Editing a nanobody against a ketopantoate reductase family protein

The target is a ketopantoate reductase family protein from Bacillota, possibly a single domain of it: MRILIYGAGVIGSLYAVLLKEAGYDTTIYARGHRLEALQNQGLLYKKNNIIKKVDIKVIDYLQDNDIYDFIFSLSL

The starting binder is this nanobody, numbered sequentially along its chain: QVQLQESGGGLVQAGGSLRLSCVASGRTISNDMMVWFRQAPGKERKFVAAIFDGRIVYAESVKGRFTISRDNAKNTVHLQMNSLKPEDTAVYYCHSLSFGYLSNYWGKGTQVTVSS

The predicted pose of the binder on its target:
């Protein structure tokens, strides 16, 4: 199952962490400074006062042939 | 803490039907993303169907034959499996994801065997 998180804010990042750590094929859509941060550093989050990194696929646009089974639209 | 219990598996002839149930205890799953997976011997676990927030998705191999549904009154998710084929033979697992609790739980699985 291919999952897209459309939006890389606080909520979208939490969804992506849960889904990726649960073993789902997860991609996050991001733009601007957030895109650069995700590409350079990965998805960082804090658990038990430890900074953890989740390696996640990041995209900045949707191609016509890029099909997802489930899309979480988590815009403001 | 959530416990998931699958049931309704068994041996069935090709073309037959089975109804799987996934009953949750410990917490209400009405707001969870609920997913059915299956695993054939020696193979990786594969997606079957998902339900979340009124949205339903099926794997292409089961579309039109399987129906996922939710019964919130019984804290249960079902998988109705019709027109069963030998390639549907697997252990079927239900999986819950709670975005509100940032937690996920797996059931223990139920065996489905489809004879030709």
């Amino acid at each position: 199952m291919r999952i897209l998180i459309y939006g890389a804010g606080v909520i979208g990042s939490l969804y992506a962490v849960l889904l990726k750590e649960a073993g789902y094929d997860t991609t996050i859509y991001a733009r601007g400074h957030r895109l650069e941060a995700l590409q350079n550093q990965g998805l960082l989050y804090k658990k038990n006062n430890i900074i953890k990194k989740v390696d996640i696929k990041v995209i900045d646009y949707l191609q016509d042939n890029d099909i997802y089974d489930f899309i979480f639209s988590l815009s403001l | 803490q959530v416990q998931l219990q699958e049931s309704g598996g068994g041996l069935v002839q090709a073309g037959g039907s089975l109804r799987l149930s996934c009953v949750a205890s410990g917490r209400t799953i009405s707001n969870d993303m609920m997913v059915w997976f299956r695993q054939a011997p020696g193979k990786e676990r594969k997606f079957v169907a998902a339900i979340f927030d009124g949205r339903i998705v099926y794997a292409e191999s089961v579309k039109g034959r399987f129906t996922i549904s939710r019964d919130n009154a019984k804290n249960t998710v079902h998988l109705q499996m019709n027109s069963l084929k030998p390639e549907d033979t697997a252990v079927y697992y239900c999986h819950s994801l709670s975005f509100g609790y940032l937690s996920n739980y797996w059931g223990k699985g139920t065996q489905v065997t489809v004879s030709s």

Every structure and every effect on binding described here is computed rather than measured.

Problem. The starting nanobody is the first incumbent, the design to beat. What happens with two edits in its CDR2, R to Y at position 55 and V to Y at position 57?

Solution. Predicted affinity is far lower. In the incumbent, R55 lies against target F70 and hydrogen-bonds to the backbone of target I71, while V57 touches target D69 and F70. The candidate yields no reliable pose. Two added rings may crowd this spot, but neither can be blamed individually.

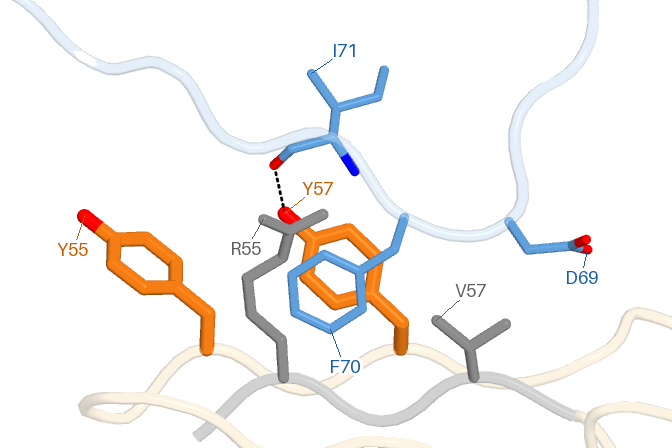
Positions 55 (R to Y) and 57 (V to Y) near target D69, F70 and I71, with old side chains gray, new ones orange and target residues blue. The close-ups each come from a single predicted structure, whose polar contacts are dashed; the text counts only contacts that most of the models share.

Problem. How does F to W at position 52, also in CDR2, affect the binder?

Solution. This candidate is predicted to bind much more weakly. Binder F52 rests on the target's aromatic strand residues F70 and F72. With tryptophan the complex cannot be modelled confidently, perhaps because the larger ring does not fit.

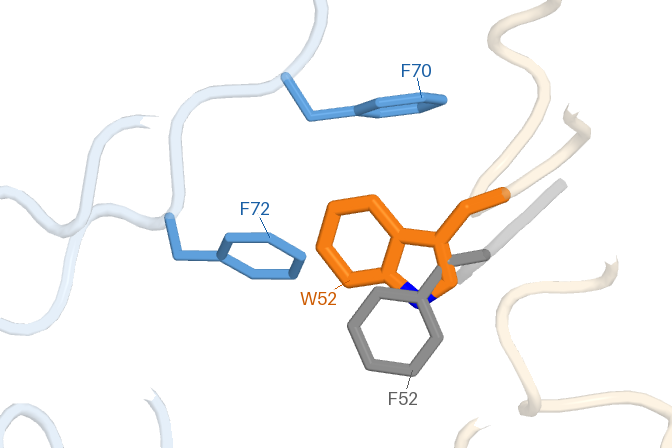
F to W at position 52, with target F70 and F72.

Problem. What about R to L at position 55?

Solution. The edit is expected to reduce affinity. Leucine only grazes target F70, and its side chain cannot make arginine's hydrogen bond to the target backbone. A long, polar side chain may suit this position better.

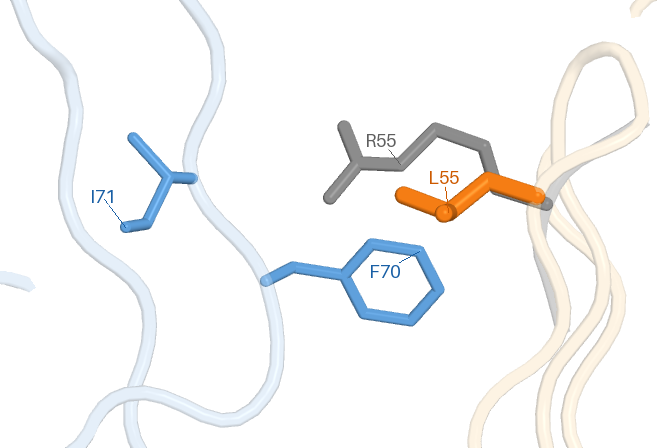
R to L at position 55, beside target F70 and I71.

Problem. In CDR3, what does N to H at position 104 do?

Solution. Predicted affinity is higher. Asparagine touches A22 on the target's helix, and histidine keeps that contact while also reaching L18. Its ring plausibly covers more of the helix while remaining polar. The candidate becomes the incumbent.

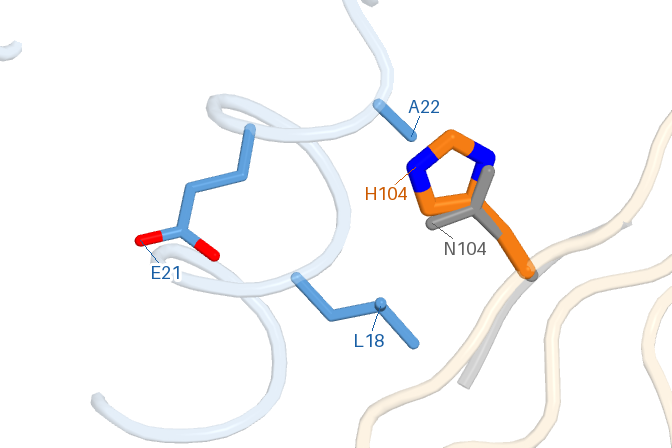
N to H at position 104, near target L18, E21 and A22.

Problem. With H104 in place, how does L to V at position 97 in CDR3 fare?

Solution. It is expected to enhance affinity, and V97 is carried forward. Valine touches target L18 and Y24 just as leucine does, so the contact changes lie elsewhere. Binder M33 gains target Y24, and binder A50 gains target M1 and F70, while R55 loses its bond to target I71 and H104 leaves target L18. The smaller side chain may let the binder settle more snugly.

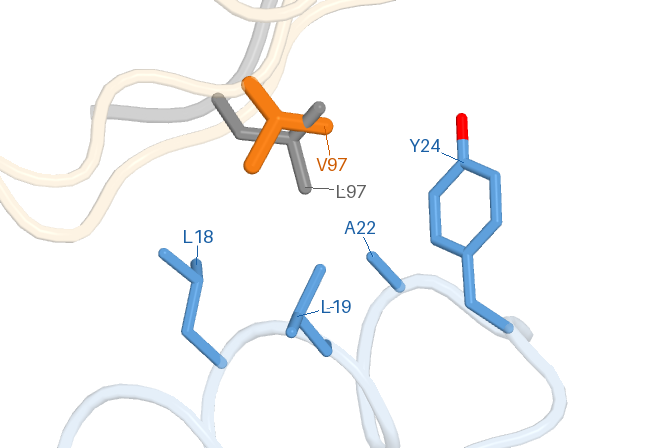
L to V at position 97, among target L18, L19, A22 and Y24.

Problem. Does F to Y at position 99 in CDR3 change the prediction?

Solution. The candidate is expected to be a much weaker binder. F99 sits in a hydrophobic patch formed by target Y15, L18, L19 and F72, and no dependable pose emerges for tyrosine. Its hydroxyl probably lacks room or a polar partner there.

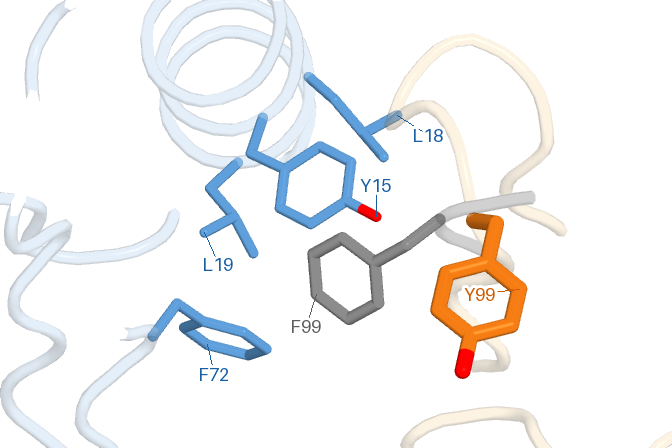
F to Y at position 99, with the candidate overlaid on the earlier design's pose near target Y15, L18, L19 and F72.

Problem. What follows from H to V at position 104?

Solution. Predicted affinity drops. The incumbent's histidine touches target A22, whereas valine touches L18 instead. Losing A22, or losing polarity near target E21, could account for the result.

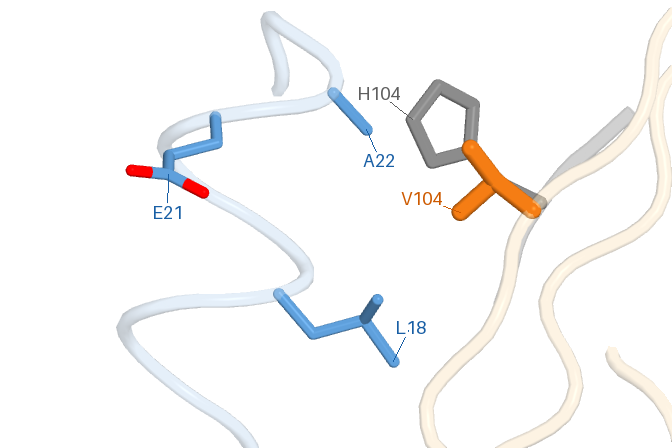
H to V at position 104, alongside target L18, E21 and A22.

Problem. How does CDR2 respond to R to K at position 55 together with V to R at position 57?

Solution. The candidate is predicted to bind more tightly and takes over as incumbent. Before the edits, R55 lies on target F70 and by now hydrogen-bonds to the backbone of target D69. Afterwards, K55 hardly meets F70, and R57 supplies the backbone bond while keeping valine's contacts with D69 and F70. Binder A50 loses target M1. Arginine's positive charge may suit the acidic D69, although the credit belongs to the pair.

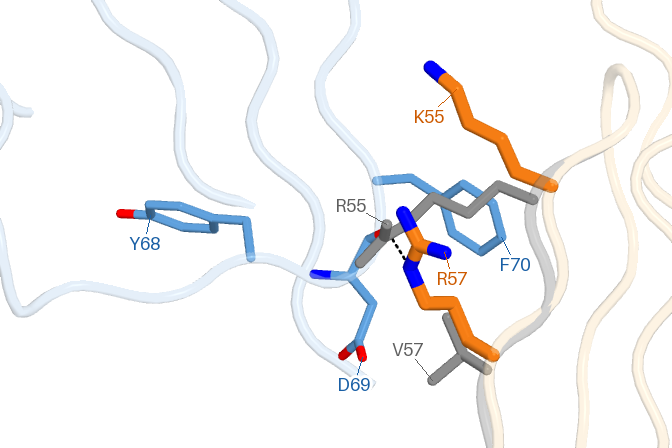
R to K at position 55 and V to R at position 57, with target Y68, D69 and F70.

Problem. What comes of combining F to L at position 52 with H to L at position 104?

Solution. The pair is expected to reduce affinity sharply. In the incumbent, F52 meets target F70 and F72, and H104 meets target A22. The candidate has no trustworthy pose, so contacts cannot show which leucine matters.

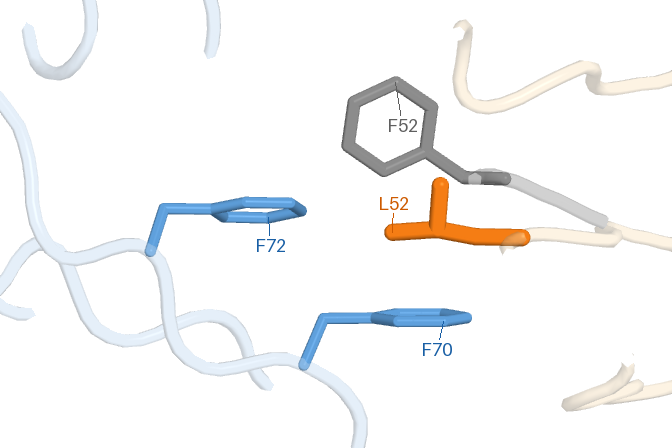
F to L at position 52, next to target F70 and F72.

Problem. Within CDR2, what is the effect of A to M at position 50 plus K to M at position 55?

Solution. The candidate is predicted to bind more weakly. M50 adds target M1 to alanine's contact with F70, M55 sits more fully on F70 than lysine does, and framework F47 gains target D69. However, binder M33 in CDR1 loses target M1, I3 and F70. The added bulk may displace it, though the two edits are not separated here.

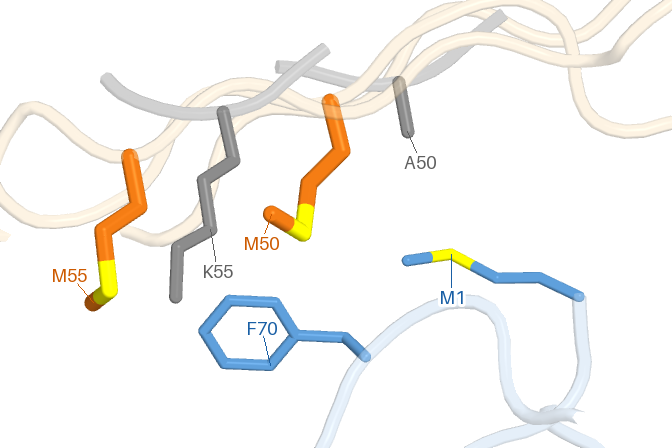
A to M at position 50 and K to M at position 55, near target M1 and F70.

Problem. What does F to L at position 52 do by itself?

Solution. Predicted affinity is essentially unchanged, and the incumbent stays. Leucine touches target F70 and F72 as phenylalanine does, so an aromatic ring seems unnecessary. This points to L104, alone or in combination, as the cause of the earlier double-leucine result.

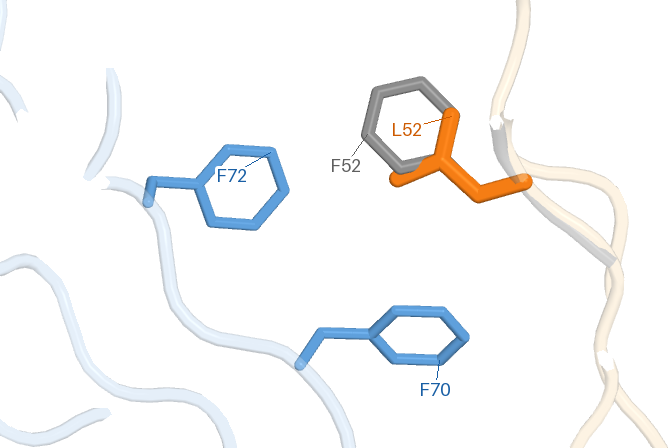
The edit F to L at position 52, shown against target F70 and F72.

Problem. How does the binder take H to M at position 104?

Solution. Its predicted affinity is far lower. Methionine leaves target A22 for L18 and L19. Binder R57 trades its backbone bond for a salt bridge with target D69, A50 gains target M1, and L102 gains target I11, but M33 loses target I3 and V97 loses target L18. Like valine, methionine may be drawn toward the helix's leucines, here disturbing the wider fit.

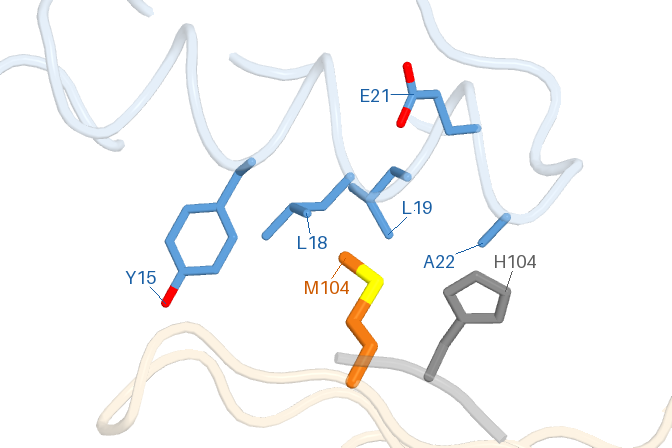
H to M at position 104, with target Y15, L18, L19, E21 and A22.

Problem. What if V to A at position 35, in CDR1, accompanies F to L at position 52?

Solution. This is expected to be a far weaker binder. L52 keeps target F70 and F72, but A35 scarcely reaches target Y24, which valine lies against. Binder V97 also loses Y24, and M33 loses target M1 and I3. Since L52 alone is neutral, the likely cause is a gap left beside Y24 by alanine.

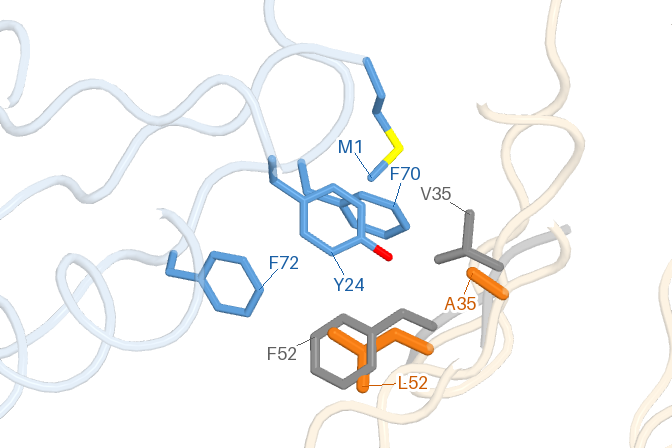
V to A at position 35 and F to L at position 52, with target M1, Y24, F70 and F72.

Problem. Where does A to I at position 50 lead?

Solution. The edit is expected to reduce affinity. Isoleucine keeps target F70 and adds M1, which framework F37 now touches too. Binder M33 shifts from target M1, I3 and F70 to L19 and F72. It loses the same partners as in the M50 candidate, suggesting that bulk at position 50 pushes it aside.

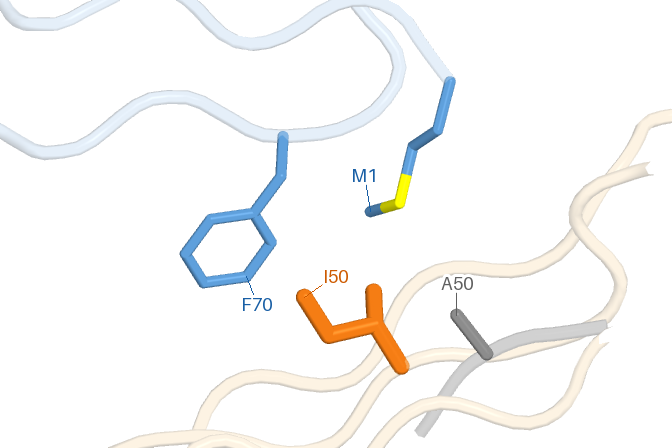
A to I at position 50, beside target M1 and F70.

Problem. Now that the incumbent carries K55 and R57, how does F to Y at position 99 fare?

Solution. The candidate is predicted to bind far more weakly. Tyrosine keeps target F72, touches L74 and hydrogen-bonds to the backbone of S73, but gives up phenylalanine's contacts with Y15, L18 and L19. The new bond apparently cannot repay the loss of the helix.

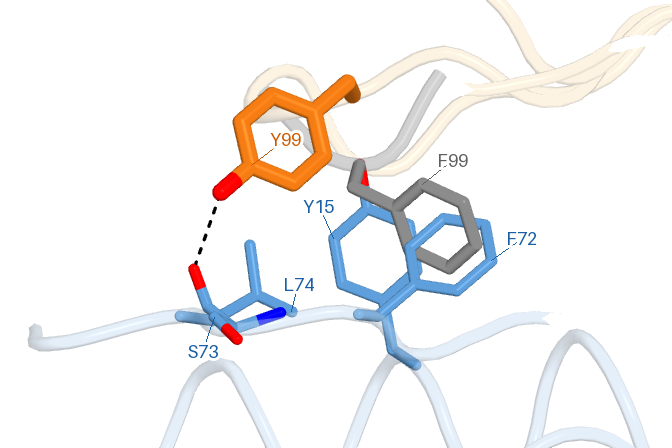
F to Y at position 99, with the old binder overlaid on the new pose near target Y15, F72, S73 and L74.

Problem. And what results when R to K at position 57 joins F to Y at position 99?

Solution. Predicted affinity is lower than the incumbent's. Y99 again abandons the helix for target S73 and L74. K57 keeps target D69 and F70, adds M1, and forms a salt bridge with D69 in place of arginine's backbone bond. Among other shifts, binder V97 loses target Y24 and H104 loses target A22. The drop is smaller than with Y99 alone, so lysine seems to offset some of it, but K57 is never tried alone.

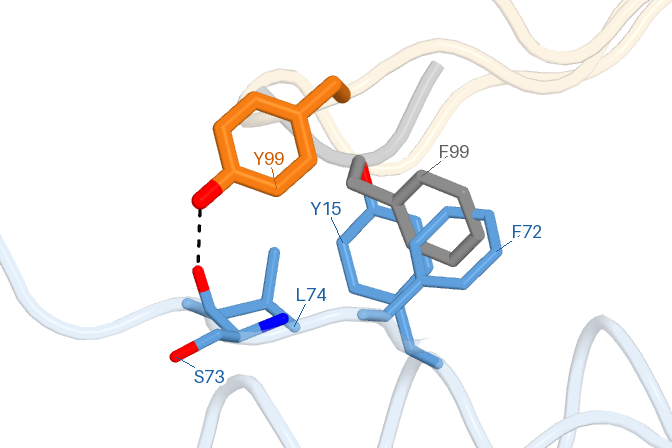
The old binder superimposed on the new pose, showing F to Y at position 99 with target Y15, F72, S73 and L74.

The best design overall carries K55, R57, V97 and H104. It has a confidently modelled interface and is predicted to bind far more tightly than the start: QVQLQESGGGLVQAGGSLRLSCVASGRTISNDMMVWFRQAPGKERKFVAAIFDGKIRYAESVKGRFTISRDNAKNTVHLQMNSLKPEDTAVYYCHSVSFGYLSHYWGKGTQVTVSS

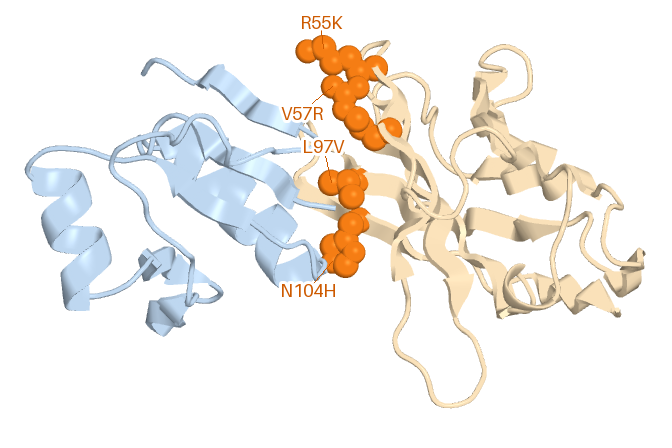
The whole final complex, with the target pale blue, the binder pale orange and side chains that differ from the start as orange spheres.

The predictions favor a mostly hydrophobic interface with closely fitted side chains. Binder F99 spans target Y15, L18, L19 and F72, with L102 nearby on target L14 and Y15. Target Y24 is surrounded by binder M33, V35, F37, V97 and the hydrogen-bonding H95, and valine is favored over leucine at position 97. On the strand side, a small A50 appears to leave M33 room to reach target M1, I3 and F70, while F47 also covers M1. Position 52 accepts phenylalanine or leucine against target F70 and F72. The favored polar choices are H104 at target A22 and the K55 and R57 pair, with R57 bonding to the backbone of target D69.

The same predictions argue against tyrosine at binder position 99, tryptophan at 52, bulk at 50, leucine at 55, paired tyrosines at 55 and 57, aliphatic side chains at 104 and, probably, alanine at 35.